A binder for this site on the Stress responsive A/B Barrel Domain faces a mixed surface. Nonpolar side chains lie among lysines and acidic residues, mostly on helices, and covering a charged group costs it some of the water that stabilizes it.

Target sequence: MIKHIVMWTLKEKAEGASKKENIAKMKAMLESLEDKIEEIKAFEVGVNYNDSKAAHDLLLYSEFEDKDALARYQVHPDHVKVAEFVRAVTEDRAVVDYQL

The starting design, an antibody Fv: VH: EVQLVQSGAEVKKPGSSVKVSCKASGGPLIYYTISWVRQAPGQGLEWMGGIFQLLDDTNYAQKFQGRVTITADESTSTAYMELSSLRSEDTAVYYCARLPLTPSDKKGSWGQGTLVTVSS VL: NFMLTQPHSVSESPGKTVTISCTRSSGPIELHKIYWYQQRPGSAPTTVIYRNNQRASGVPDRFSGSIDSSSNSASLTISGLKTEDEADYYCQSYDHSLNAAVFGGGTKLTVL

Predicted structure:
């Protein structure tokens, strides 16, 4: 199993909407992928509740069978559509990919 | 919890069209995939298509391709299913549904159903 | 492109256990997610099981879902049967190549 974990901070305003609105849209778009993309074995979208100095706004936890499955996920047409919106509304992105 | 309320029963003649509405309350429609599922008398559930408005993602079952049009109006939180060239075998209860897709909605939601009767 | 096949009907006595099967016609069932719905007469369906084996909110522990790779089937198991469990039950999966939901033919459960 490959674990793919992503955290984002969002712009205060983007795509004609506030950060709060874009967090809700981004969460809905990401969650829509779980039953559309066969390669996804586990998928969880978390919204940060605690405003600390190091805090990000949104997290994706995901699992894939292997590195090739993760690669197929990242180029999947539905993921590409979601990634385009994500890029437009986010300020920073951090990622950790690991295997145990 | 999201609730889905559908328009009332309709009686139609063969060759005409029907447009069923599905209004969402308890949350904006744009956050959900809305599916349309029909059930003929004494028969099983048949998926017709679905829409996810945030990604302009509309899909139709192959059987209904060319006869069904699914749309949504964000401002009124209402989805629509239009079925054209009606036949007597299109007599069924038509449901809109949010099928369970995410951990945040394990229950899903179904509208109450709309009976469409096609008779000459 | 696949079908989900269910027995047309099953029956069992109150207090007993029943299992409703859902067989996938092609492709390994363990690579796909199976959902189960209950439909009482005159009512819209409601979700019982999502993602193979997880109970929907408010569904009693006596409902469970499982996958069997050897028979390429999913099962809905209802233990401690009650008369209120008498309903039609549907399995459902997604066809990712067509972005379409696929329902099984349905199973009428009679509680004698």

All structures and binding outcomes here are computed predictions, not measurements. Residues are numbered sequentially along each chain, and each mutant is made from the best design so far and compared with it.

## Heavy-chain Y31N

With Y31N in CDR-H1, predicted binding is far weaker. The tyrosine lies against target A24, K25 and A28, along one face of a helix. Asparagine is shorter and more polar, so it probably cannot cover that surface, though the mutant yields no reliable structure to check.

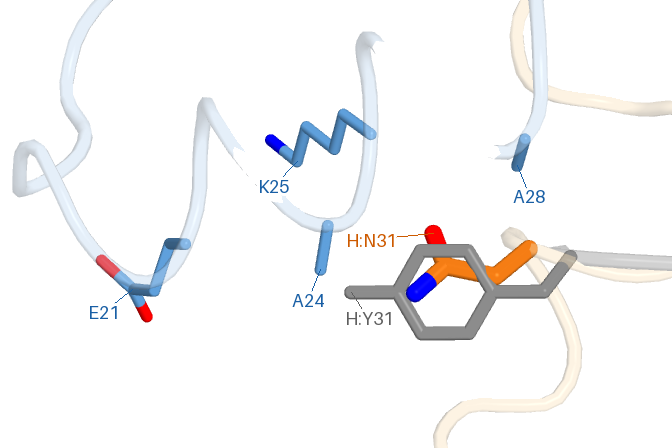
Heavy-chain Y31N, with the old side chain in gray, the new one in orange, and target E21, A24, K25 and A28 in blue. Throughout, dashed lines are the polar contacts of just the one model drawn; the text counts only contacts that most of the models share.

## Heavy-chain L55A

The CDR-H2 edit L55A is predicted to be strongly deleterious. Leucine rests on the hydrophobic side chains of target M29 and V82. The mutant cannot be placed with confidence, but alanine's methyl group would presumably leave a gap there.

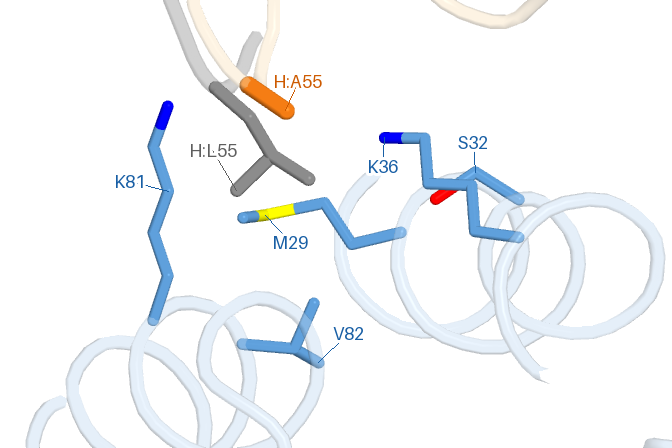
Heavy-chain L55A with target M29, S32, K36, K81 and V82.

## Heavy-chain F52Y

F52Y, also in CDR-H2, comes out far behind in the prediction. Phenylalanine sits against target A28, M29 and S32. Tyrosine adds only a hydroxyl, which may be crowded or buried without a hydrogen-bond partner. How this mutant would sit remains uncertain.

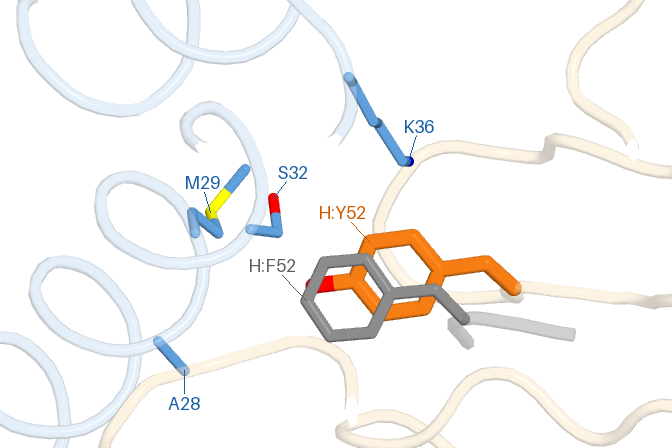
Heavy-chain F52Y beside target A28, M29, S32 and K36.

## Heavy-chain L55V

L55V makes predicted binding much weaker, and no dependable pose emerges. Valine is hydrophobic, but it is shorter than leucine and branches nearer the backbone. Contact with target M29 and V82 therefore seems to need reach and shape as well as nonpolar character.

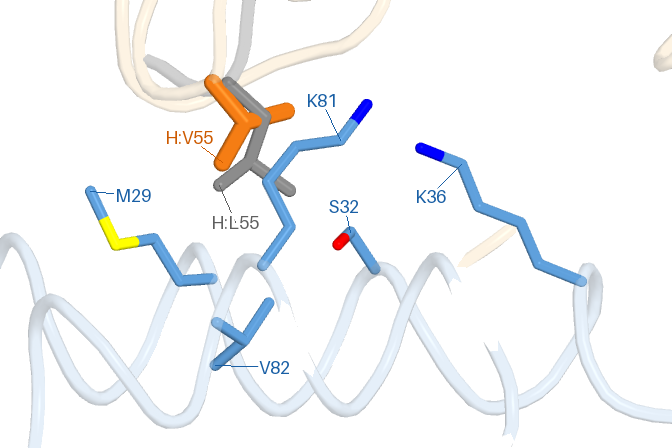
Heavy-chain L55V with target M29, S32, K36, K81 and V82.

## Light-chain L31K

Predicted binding is stronger with L31K in CDR-L1, and the edit is carried forward. Leucine grazes target K41, whereas lysine grazes target E38, so a positive charge may suit this acidic neighbourhood.

Elsewhere, light-chain R51 gains packing against target E34 and a salt bridge to D35, and the heavy-chain L55 backbone hydrogen-bonds to target K81. Light-chain K33 loses its salt bridge to target E34, and heavy-chain S104 its hydrogen bond to target E31. The benefit may thus be partly indirect.

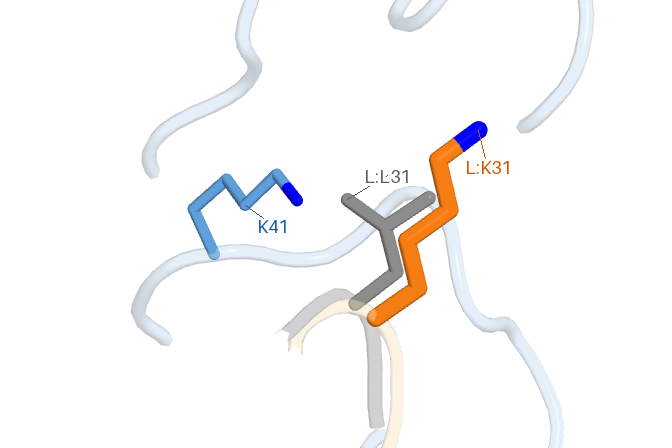
Light-chain L31K near target K41.

## Light-chain Y94R

The CDR-L3 mutant Y94R comes out ahead in the prediction and becomes the best design so far. Tyrosine simply leans on target D35. Arginine forms a salt bridge with D35, hydrogen-bonds to its backbone and extends the packing to target K36.

Pairing the acid this way plausibly outweighs the loss of its bonds to light-chain Y35 and R51. Heavy-chain S104 also regains its hydrogen bond to target E31.

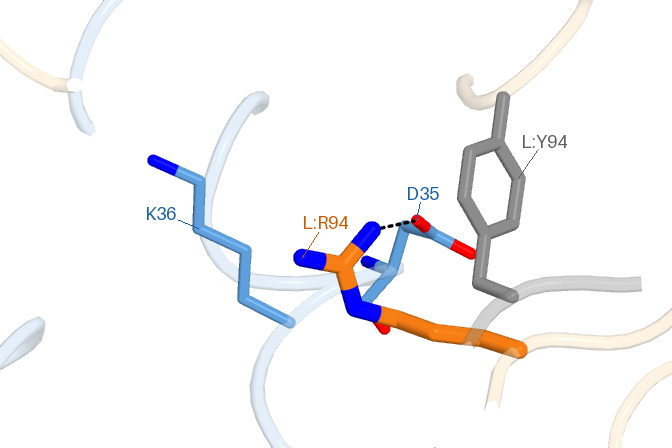
Light-chain Y94R with target D35 and K36.

## Light-chain N99D

N99D in CDR-L3 is predicted to be neutral and is not kept. Asparagine has no lasting contact with the target, and aspartate only brushes target K36. The charges are complementary, but such a glancing encounter probably contributes little.

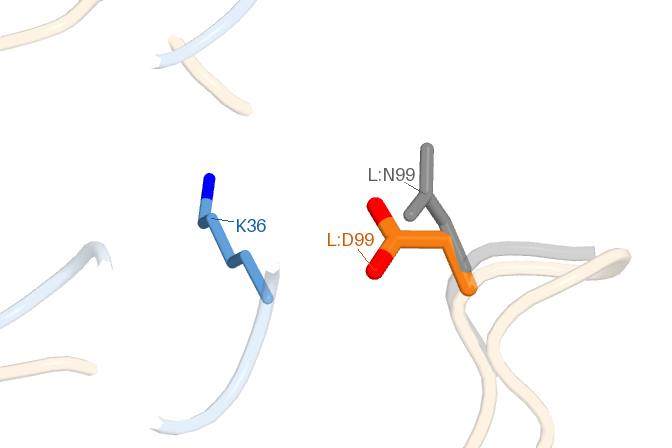
Light-chain N99D near target K36.

## Heavy-chain Y31V

Y31V leaves predicted binding weaker. Valine still touches target A28 but gives up A24 and K25, and light-chain K33 loses a hydrogen bond to the target E34 backbone. With both asparagine and valine falling short, the breadth of the tyrosine ring appears to matter.

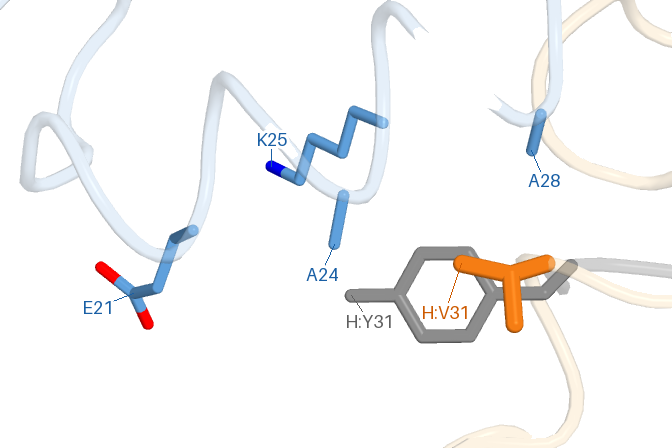
Heavy-chain Y31V with target E21, A24, K25 and A28.

## Light-chain R94K

R94K comes out level in the prediction, so arginine stays. Lysine retains the packing and salt bridge with target D35, but drops the backbone hydrogen bond and the contact with target K36. This suggests that the positive charge matters more than arginine's additional contacts.

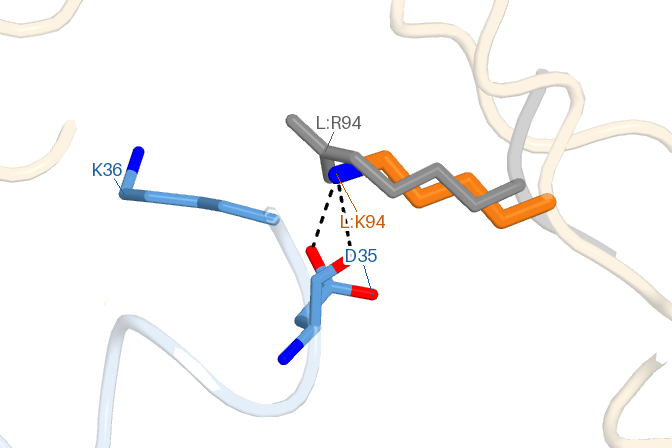
Light-chain R94K beside target D35 and K36.

## Heavy-chain S104L

Predicted binding is about the same with S104L in CDR-H3, and serine is retained. Its hydrogen bond to target E31 seems dispensable, since leucine finds no steady contact to replace it.

Around target D35, heavy-chain P100 and light-chain Y35 gain contacts, while heavy-chain L101 loses its packing and light-chain R94 its hydrogen bond. Heavy-chain T102 also leaves target E31. These shifts may roughly cancel.

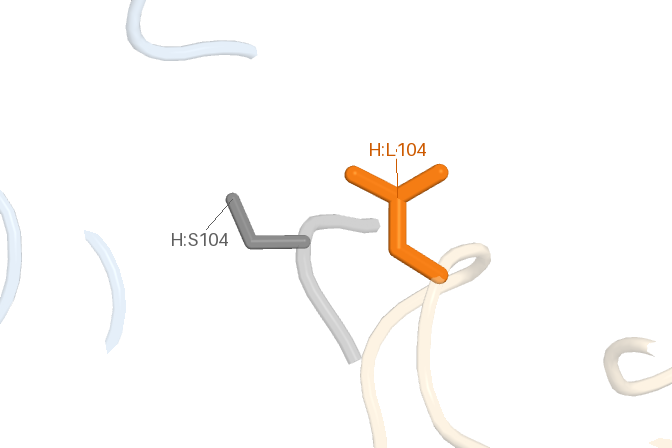
Heavy-chain S104L, with the old binder overlaid on the new pose and no target residue near enough to draw.

## Light-chain A101L

The CDR-L3 edit A101L is predicted to be strongly beneficial, and it joins light-chain L31K and Y94R in the best design so far. Alanine makes no stable target contact, and leucine only skims target D35, which hardly explains so large an effect.

Other residues do engage: heavy-chain P103 settles against target E31, light-chain K33 against target E34, and light-chain Y35 hydrogen-bonds to target D35. The larger side chain may fill space within the antibody and support the surrounding loops.

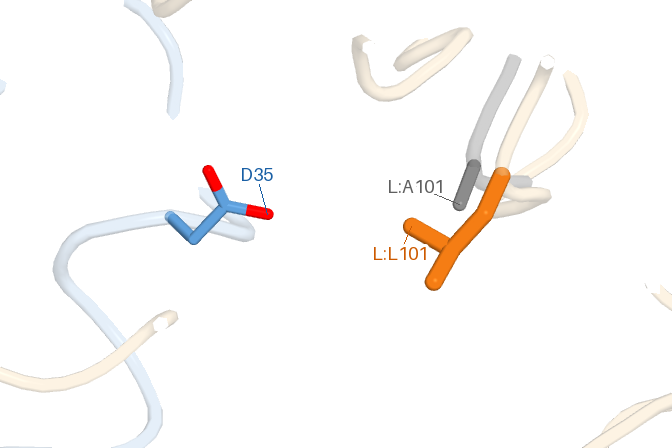
Light-chain A101L near target D35.

## Light-chain K31R

K31R is predicted to be neutral, and lysine remains. In the best design so far, this lysine now forms a salt bridge with target E65. Arginine makes the same bridge, so either base appears to serve. A new contact between light-chain H32 and target E38 brings no evident advantage.

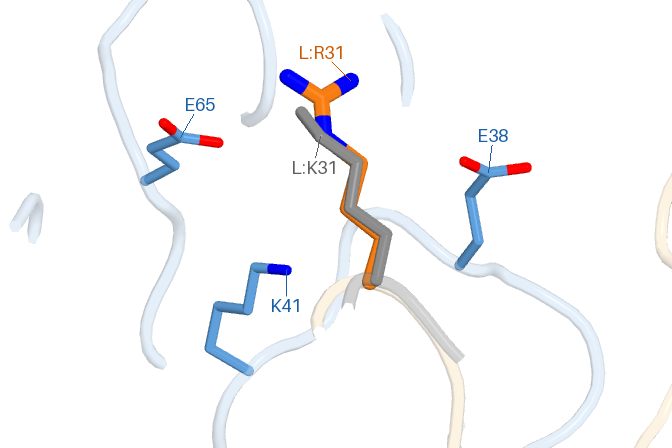
Light-chain K31R with target E38, K41 and E65.

## Heavy-chain T102R

With T102R in CDR-H3, predicted binding is essentially unchanged, and the edit is set aside. Threonine lies against target E31, and arginine extends that contact to S32 without forming a salt bridge. Merely placing a positive charge near an acid is apparently not enough.

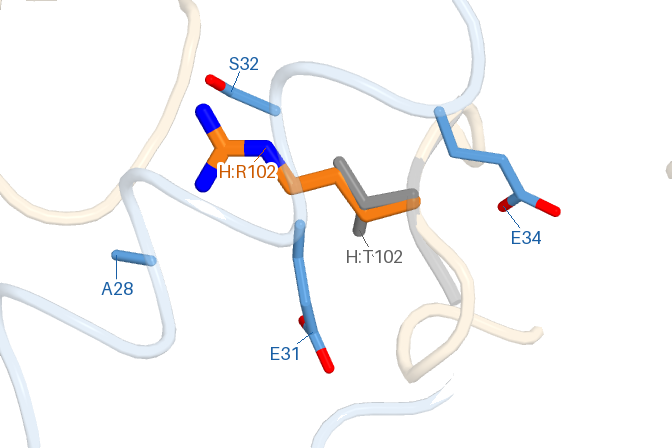
Heavy-chain T102R with target A28, E31, S32 and E34.

## Heavy-chain L55F

The L55F mutant falls behind in the prediction. Leucine at this stage contacts target M29, K81 and V82. Phenylalanine keeps K81 and V82, along with the backbone hydrogen bond, but trades M29 for target D78.

Heavy-chain D57 is no longer close to the like charge of target D78, yet that relief does not compensate. Taken with alanine and valine, this result suggests that leucine's shape is particularly suited to spanning target M29 and V82.

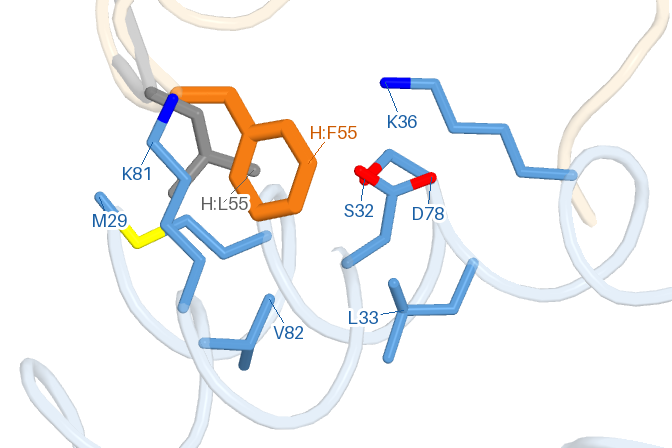
Heavy-chain L55F among target residues including M29, D78, K81 and V82.

## Heavy-chain L101R

L101R in CDR-H3 is predicted to be deleterious. Leucine rests on target D35, whereas arginine lies against target S32 and pairs with no acid. Heavy-chain P103 loses contact with target E31 and E34, although light-chain Y50 gains a hydrogen bond to the latter. The long, charged side chain probably disturbs the seating of the loop.

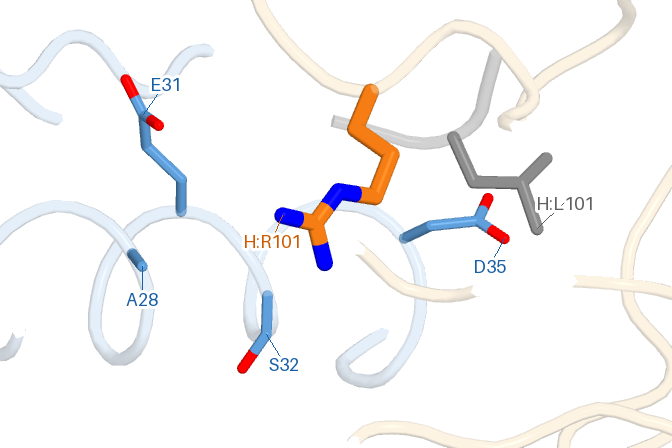
Heavy-chain L101R with target A28, E31, S32 and D35.

## Light-chain R94Y

Predicted binding is weaker when R94Y restores the starting residue. Tyrosine still touches target D35 and K36, but the salt bridge disappears. Heavy-chain L101 and P103 also lose their packing, while heavy-chain T102 gains a hydrogen bond to target E31. Since lysine is tolerated here, the missing charge is the likeliest cause.

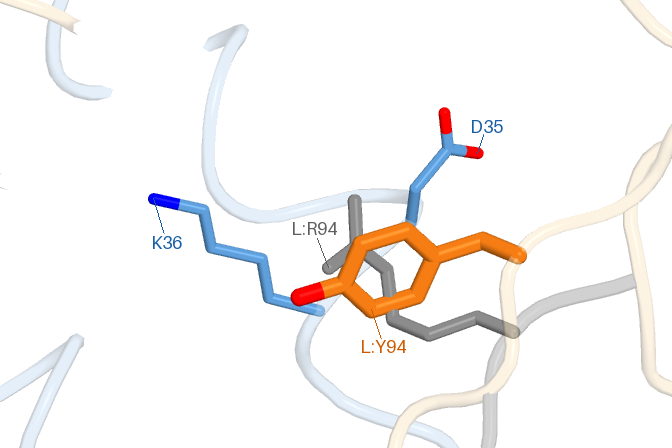
Light-chain R94Y beside target D35 and K36.

## Heavy-chain L54A

The CDR-H2 edit L54A comes out behind in the prediction. Leucine covers target K25 and M29, whereas alanine reaches only M29, and the neighbouring heavy-chain L55 loses its backbone hydrogen bond to target K81. Lysine's hydrocarbon stem is a packing surface too, and leucine probably makes use of it.

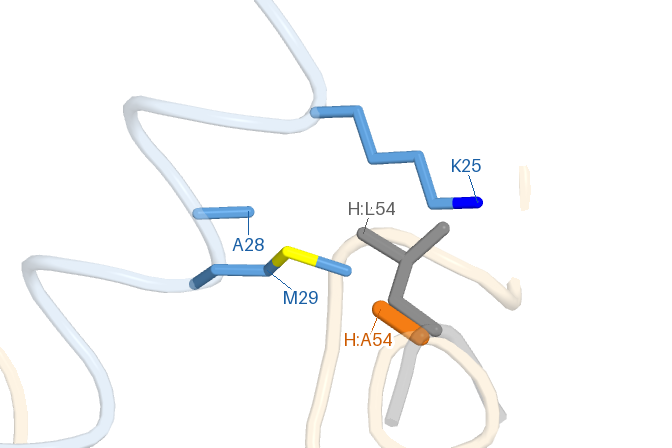
Heavy-chain L54A with target K25, A28 and M29.

## The resulting design

The best design overall carries light-chain L31K, Y94R and A101L, and its predicted binding is far stronger than that of the starting design. Its interface is modelled with confidence.

Final sequence: VH: EVQLVQSGAEVKKPGSSVKVSCKASGGPLIYYTISWVRQAPGQGLEWMGGIFQLLDDTNYAQKFQGRVTITADESTSTAYMELSSLRSEDTAVYYCARLPLTPSDKKGSWGQGTLVTVSS VL: NFMLTQPHSVSESPGKTVTISCTRSSGPIEKHKIYWYQQRPGSAPTTVIYRNNQRASGVPDRFSGSIDSSSNSASLTISGLKTEDEADYYCQSRDHSLNALVFGGGTKLTVL

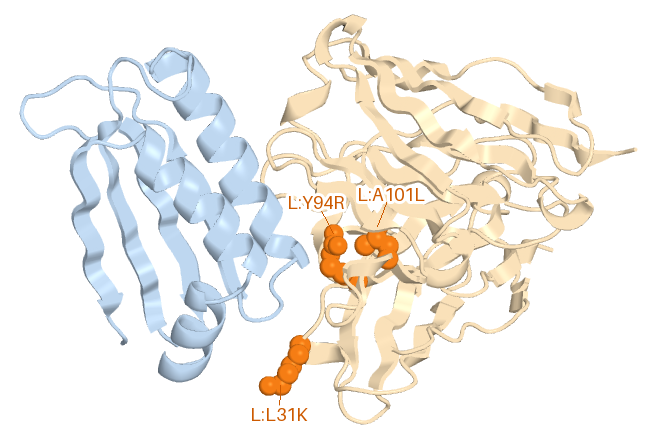
The whole final complex, with the target in pale blue, the binder in pale orange and side chains that differ from the start as orange spheres.

## What this target wants

On the nonpolar surface formed by target A24, A28, M29, V82 and the stem of K25, the predictions favor closely fitted side chains: aromatic rings at heavy-chain Y31 and F52, and leucines at heavy-chain 54 and 55.

On the acidic side, they favor positive charges that reach a partner. Arginine or lysine serves at light-chain 94, opposite target D35, and at light-chain 31, opposite target E65. Near target D35, they also prefer leucine at position 101 of both antibody chains, the light-chain one possibly acting as loop support.

The predictions argue against shrinking heavy-chain 31, 54 or 55, adding a hydroxyl to heavy-chain F52, or placing phenylalanine at heavy-chain 55. Charges that form no salt bridge bring no predicted gain at light-chain 99 or heavy-chain 102, and arginine in place of heavy-chain L101 is predicted to weaken binding.